User: The target is a DUF1476 domain-containing protein from Rhizobium: MTSLDDRRRALEDKYILDFERSLKVRARRNRLLAEWVAAAIGRNDVDAYVNEVVATAITSPGDANLLQKIRADFSAAGRAADEALLREKMHDLMYLAAEAMEREDATQS

The starting nanobody is: QLQLVESGGGLVQAGGSMRLSCAASRNDYIYRMGWHRQAPGKQRELVAKIVDGVTVYADSVKGRFTISRDNTKNTVYLQMNSLKVEDTAVYYCAAYDFGTLKDYWGQGTQVTVSS

Computed backbone of the complex, before any changes:
Amino acid sequence: MTSLDDRRRALEDKYILDFERSLKVRARRNRLLAEWVAAAIGRNDVDAYVNEVVATAITSPGDANLLQKIRADFSAAGRAADEALLREKMHDLMYLAAEAMEREDATQS
Amino acid sequence: QLQLVESGGGLVQAGGSMRLSCAASRNDYIYRMGWHRQAPGKQRELVAKIVDGVTVYADSVKGRFTISRDNTKNTVYLQMNSLKVEDTAVYYCAAYDFGTLKDYWGQGTQVTVSS
């Protein structure tokens, strides 16, 4: 093996780890988002709603299906969803989820 | 090890008002804070909570109680107006720490409403 092959392998391994981390951050964001939405639309069965959101999120790699579900859930509850606010919340919660994972990594021995 | 310290409880006449406070011991991100209560012989029940800016109230307290939060002090307040004897309970502060993914509880403060 050459040093160029070793370097290429290392970069590929880092990409795989970064991808797995991004999935975990997104999963954590989705759970926080679901709790916030449940409160906003009056769902008292919070755990069940979290499961609905998670199930929707894993059907696609992007957020389009998730956004469509959340808009429909606001409508079913008789509430208007502010699209700009919802996108801002999803962005902010992704950042917070990433920060929380950094703290967990730092505190593990 | 997030610690929650309640204050403001005590004795009040029916129809009166009281304000509870709960301060968190750390400057960690606390995603949800709220109040539960437990009357003698009853199960602990949700009174009010704030989930990242959205408030939720139990039906029995809507219009009488107001929850608010000061994020700069990591403190949540419960303003209780038009108090009834039925509101007599130990009131517990609860918080969800986003960093540890755990729920934390205070030791409780007694609220007694006399007729």

Where do they meet?

Model: On target helices that present hydrophobic L32, W36, A39 and L96 alongside charged R28, E35 and K89. Numbering runs sequentially along each chain, not by an antibody scheme. Structures and outcomes are computed, not measured, with binding changes reflecting how a structure predictor scores each variant's interface.

User: What does the first step, V56L in CDR2, do?

Model: It ranks lower than the start. V56 rests against target A39, and with leucine the nanobody has no reliable placement. The longer side chain may not fit.

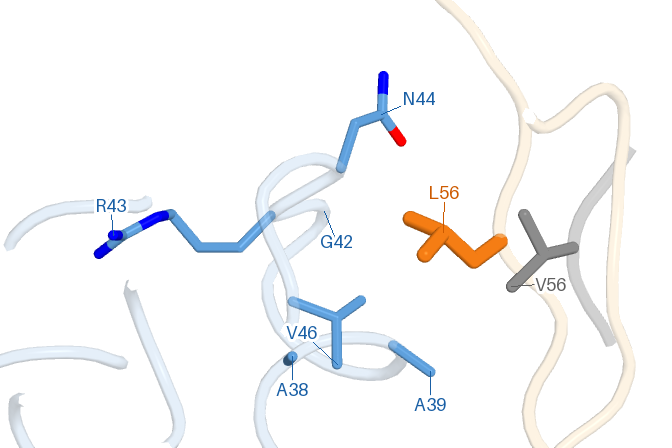
V56L near target A39, with the old side chain gray, the new one orange and target residues blue. The close-ups each come from a single predicted structure, whose polar contacts are dashed; some don't hold up in repeat predictions, and the text doesn't count them.

User: And L101Y in CDR3?

Model: This is a poorer predicted binder. L101 lies against target R28, whereas the tyrosine variant cannot be placed confidently, perhaps because the ring is too bulky.

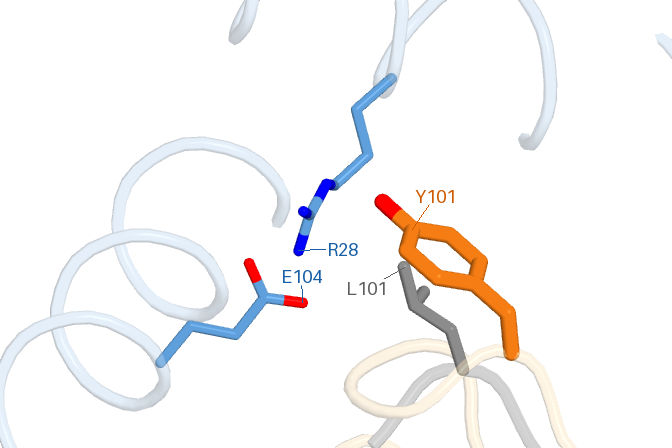
L101Y overlaid on the earlier pose, beside target R28 and E104.

User: What about Y31L in CDR1?

Model: It is inferior by the score. Y31 touches target L32 and E35 and hydrogen-bonds to the L32 backbone. Leucine has neither ring nor hydroxyl, and the pose becomes uncertain.

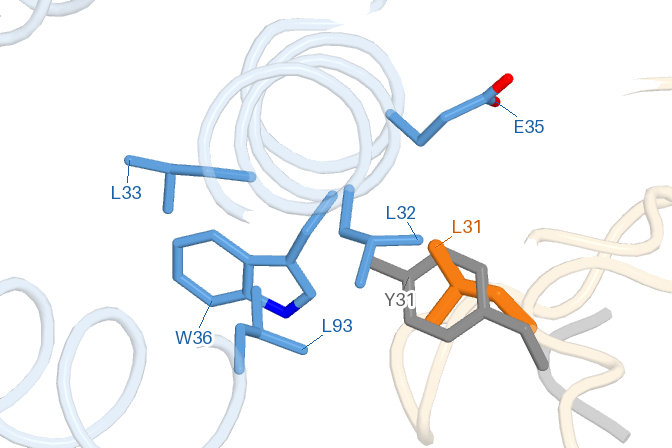
Y31L near target L32, E35 and W36.

User: How does Y96R in CDR3 fare?

Model: It ranks lower. Y96 only grazes target L32, so its contacts do little to explain why arginine leaves the complex poorly defined.

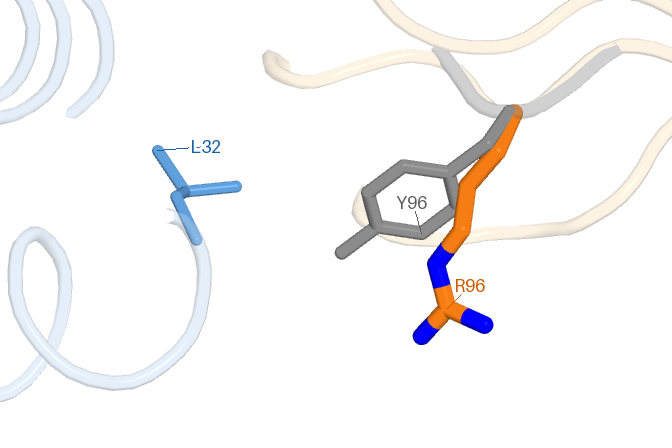
Y96R overlaid on the earlier pose, beside target L32.

User: What happens with D52W+G99A, in CDR2 and CDR3?

Model: The pair is predicted to bind more weakly, so the start remains the best design so far. D52 forms a salt bridge with target K89, while G99 brushes target A100 and E104. No dependable pose emerges afterward. Losing the bridge is a plausible cause, but neither substitution is tested alone.

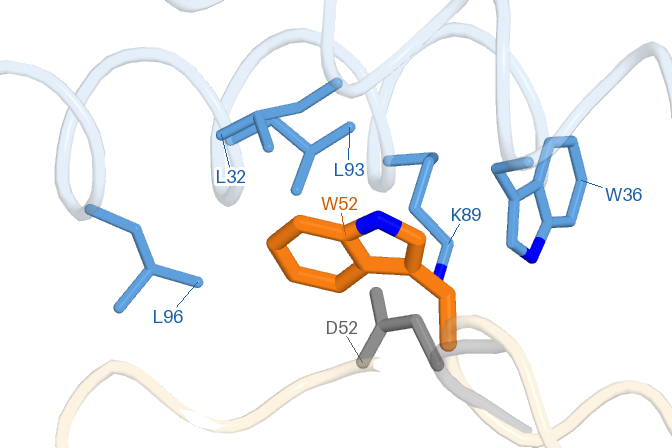
D52W overlaid on the earlier pose, near target W36 and K89.

User: And G99S alone?

Model: It ranks higher and becomes the best design so far. Serine keeps the faint contacts with target A100 and E104 and adds one with R103. A small polar group may suit this charged edge, though such light contacts hardly explain the gain.

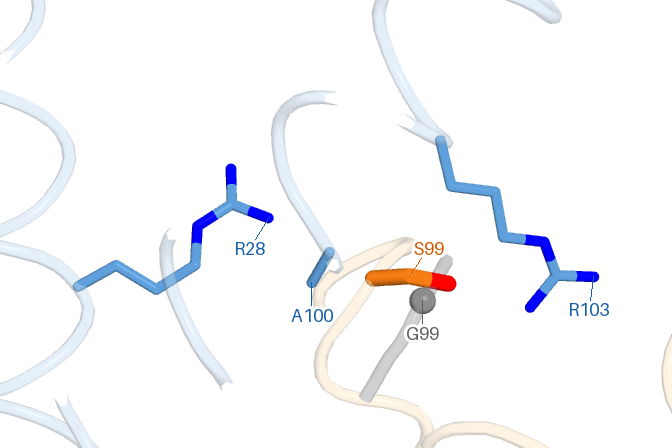
G99S near target R28, A100 and R103.

User: What does Y96N do on that background?

Model: It is a far poorer predicted binder. The tyrosine's glancing contact with target L32 gives way to an unreliable pose. Since arginine also loses here, the ring may support the nanobody's own loop structure.

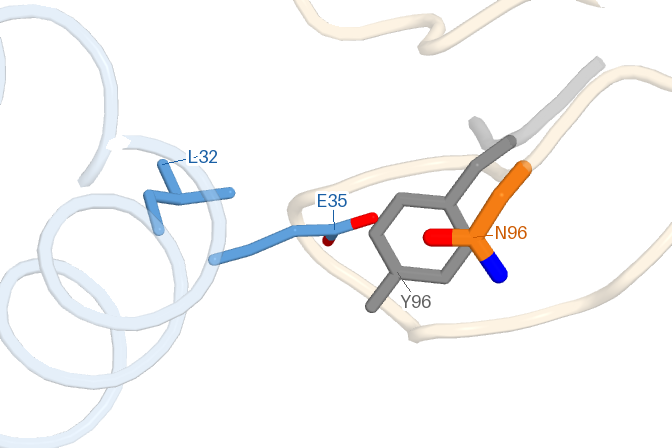
Y96N overlaid on the earlier pose, near target L32 and E35.

User: How about F98L in CDR3?

Model: It is superior by the score and is carried forward with G99S. Just before this step, F98 touches target L96 and A100; leucine instead sits against L32 and L96. Binder Y29 and Y31 also gain contact with target L96, suggesting that the smaller hydrophobic side chain lets CDR1 settle closer.

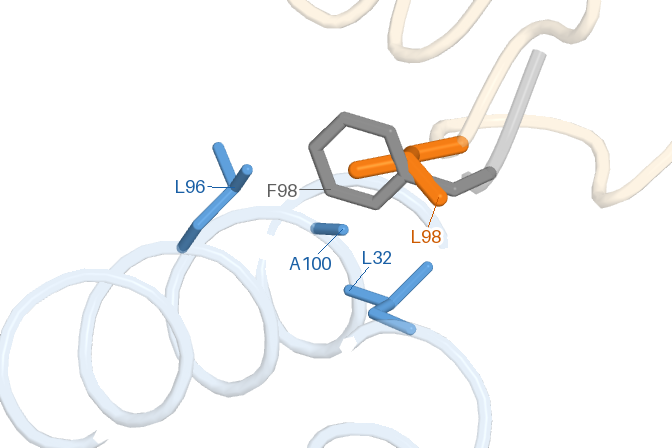
F98L among target L32, L96 and A100.

User: And V51T in CDR2?

Model: It ranks far lower. V51 nestles against target E35 and A39, and with threonine the placement is uncertain. The two are similar in size, so the likely cost is a hydroxyl where a methyl group packs.

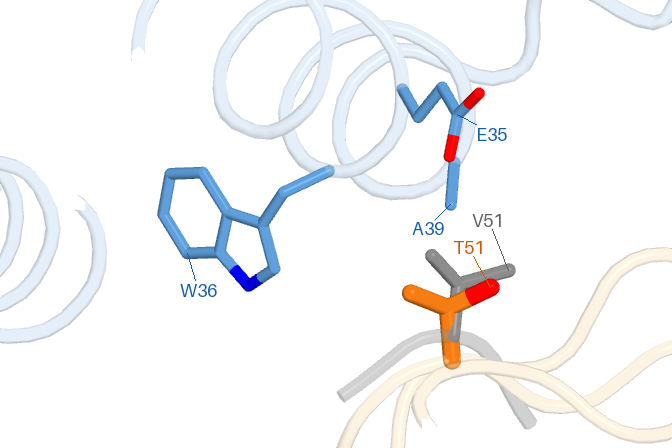
V51T beside target E35, W36 and A39.

User: What does Y31L do now that L98 and S99 are present?

Model: It is predicted to bind far more weakly. Y31 now reaches target L93 and L96 as well as L32 and E35, and keeps its hydrogen bond. Leucine again yields no trustworthy pose, possibly with more packing to lose this time.

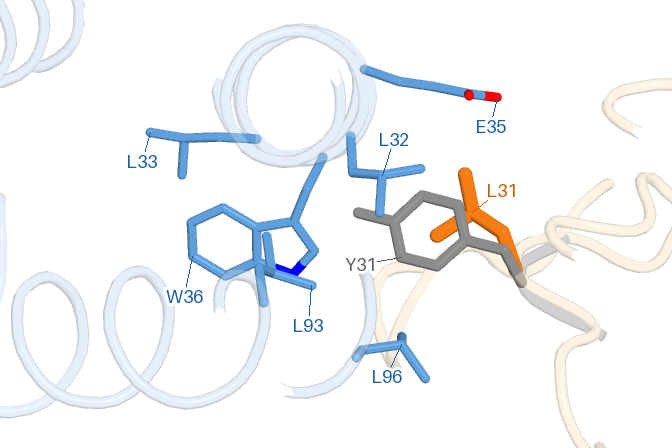
Y31L overlaid on the earlier pose, among target L32, E35, L93 and L96.

User: What about Y31F+L101E?

Model: This is a better predicted binder, and both substitutions are kept. F31 stays against target L32 and E35 but gives up the hydrogen bond and the L93 and L96 contacts. E101 still leans on target R28 and adds a salt bridge to it.

The gain comes despite binder E101 lying near target E104 and binder R26 near target R103, both like-charge pairs, and despite binder V54 losing target A40. The bridge may compensate, but neither substitution can be credited separately.

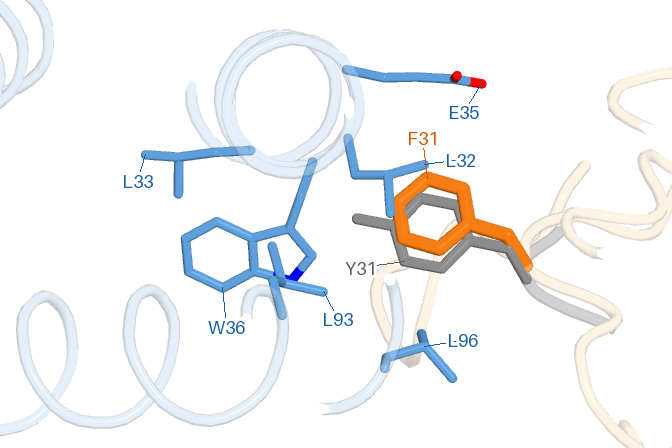
Y31F among target L32, E35, L93 and L96.

User: How does Y29A+L98M, in CDR1 and CDR3, compare?

Model: It is far inferior by the score. Y29 covers target L96, E99, A100 and R103, while L98 meets target R28, L32, L96 and A100. Neither replacement holds a consistent contact, the pose shifts, and binder R32 loses its packing against target E35. The original pair probably anchors this patch, though their shares are unresolved.

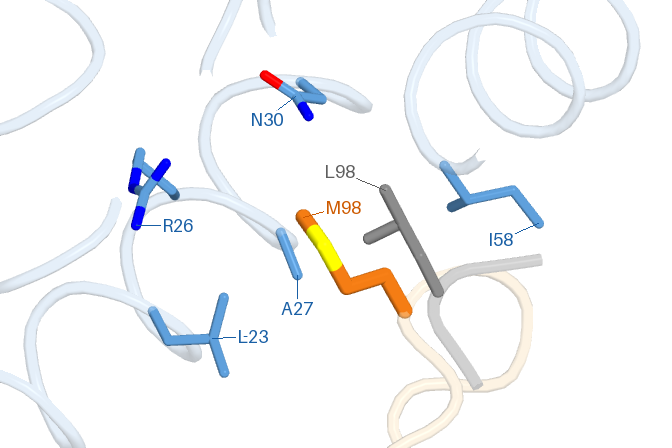
L98M with the old binder overlaid on the new pose, near target L23, R26, A27, N30 and I58.

User: And R26Y+E101N, in the same two loops?

Model: It ranks higher and is the new best design so far. Binder R26 sits near the positive target R103, whereas Y26 makes no persistent contact. N101 gives up the salt bridge but still touches target R28, and no longer puts a negative charge by target E104. Binder S99 gains a backbone-to-backbone hydrogen bond with E104. Relief of repulsion at either or both sites may outweigh the lost bridge.

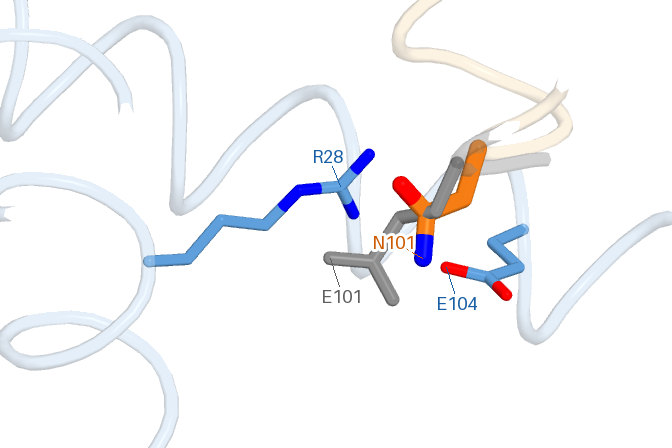
E101N beside target R28 and E104.

User: What comes of R32E+D52F, in CDR1 and CDR2?

Model: Predicted binding is far weaker. Binder R32 and D52 form salt bridges with target E35 and K89 respectively, and the variant has no convincing placement. Both bridges become impossible and E32 would face a like charge, which probably explains the joint loss.

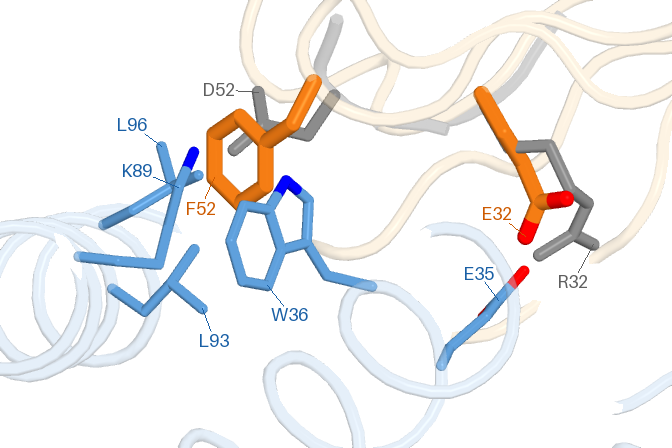
R32E+D52F overlaid on the earlier pose, near target E35, W36 and K89.

User: What about V54Y in CDR2?

Model: It ranks far lower. Valine and tyrosine both contact target W36, A39 and A40, and binder Y29 even gains a hydrogen bond to target E99. The contacts do not explain the drop, though crowding by the ring is possible.

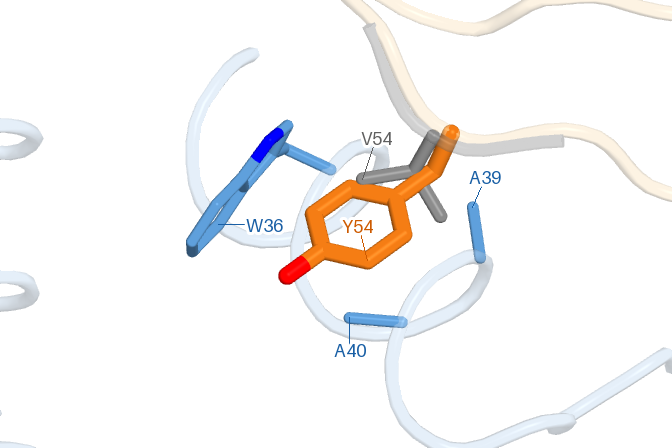
V54Y against target W36, A39 and A40.

User: And F31V+V51Y?

Model: This is a far poorer predicted binder. F31 lies against target L32 and E35, and V51 against target E35 and A39; after the change, the pose is unreliable. Removing one ring may leave a gap while adding another may crowd the helix, but this step cannot separate the two.

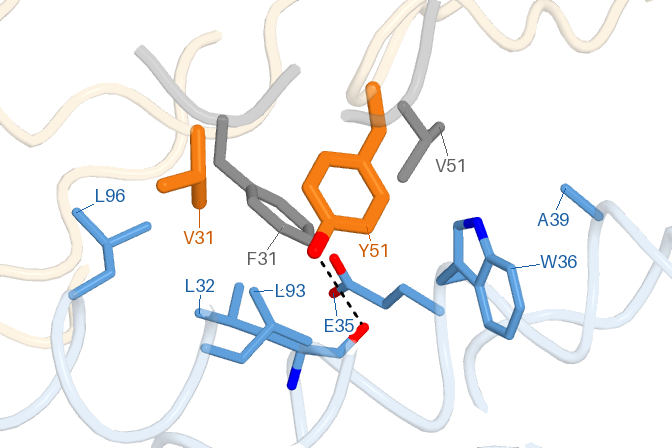
F31V+V51Y near target L32, E35, W36 and A39.

User: Which design is best overall?

Model: The one carrying R26Y+Y31F+F98L+G99S+L101N, which ranks far higher than the start and has a confidently predicted interface: QLQLVESGGGLVQAGGSMRLSCAASYNDYIFRMGWHRQAPGKQRELVAKIVDGVTVYADSVKGRFTISRDNTKNTVYLQMNSLKVEDTAVYYCAAYDLSTNKDYWGQGTQVTVSS

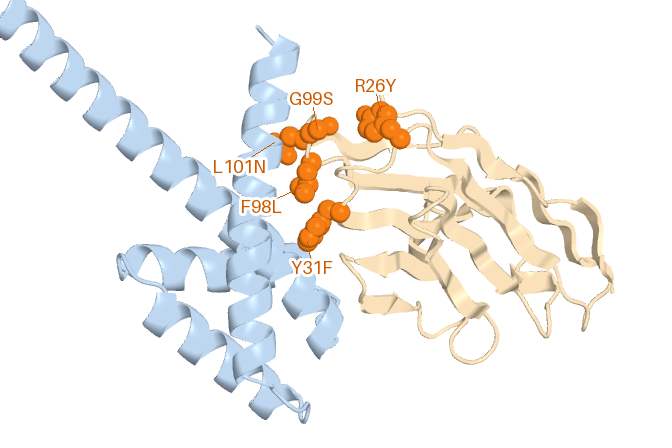
The whole final complex, with the target pale blue, the binder pale orange and side chains that differ from the start as orange spheres.

User: What does this target want from a binder?

Model: The predictions favor hydrophobic packing flanked by matched charges. Binder Y29, an aromatic ring at 31 and leucine at 98 cover the patch around target L32 and L96. Compact valines at 51, 54 and 56 surround target A39, while binder R32 and D52 pair with target E35 and K89.

Near target R28, R103 and E104, they favor serine at binder position 99 and, as a pair, neutral residues at 26 and 101. Binder Y96 is worth keeping despite its scant contact. They argue against enlarging the CDR2 valines, making 51 polar, putting tyrosine at 101, removing the ring at 31, or giving up the salt bridges to target E35 and K89.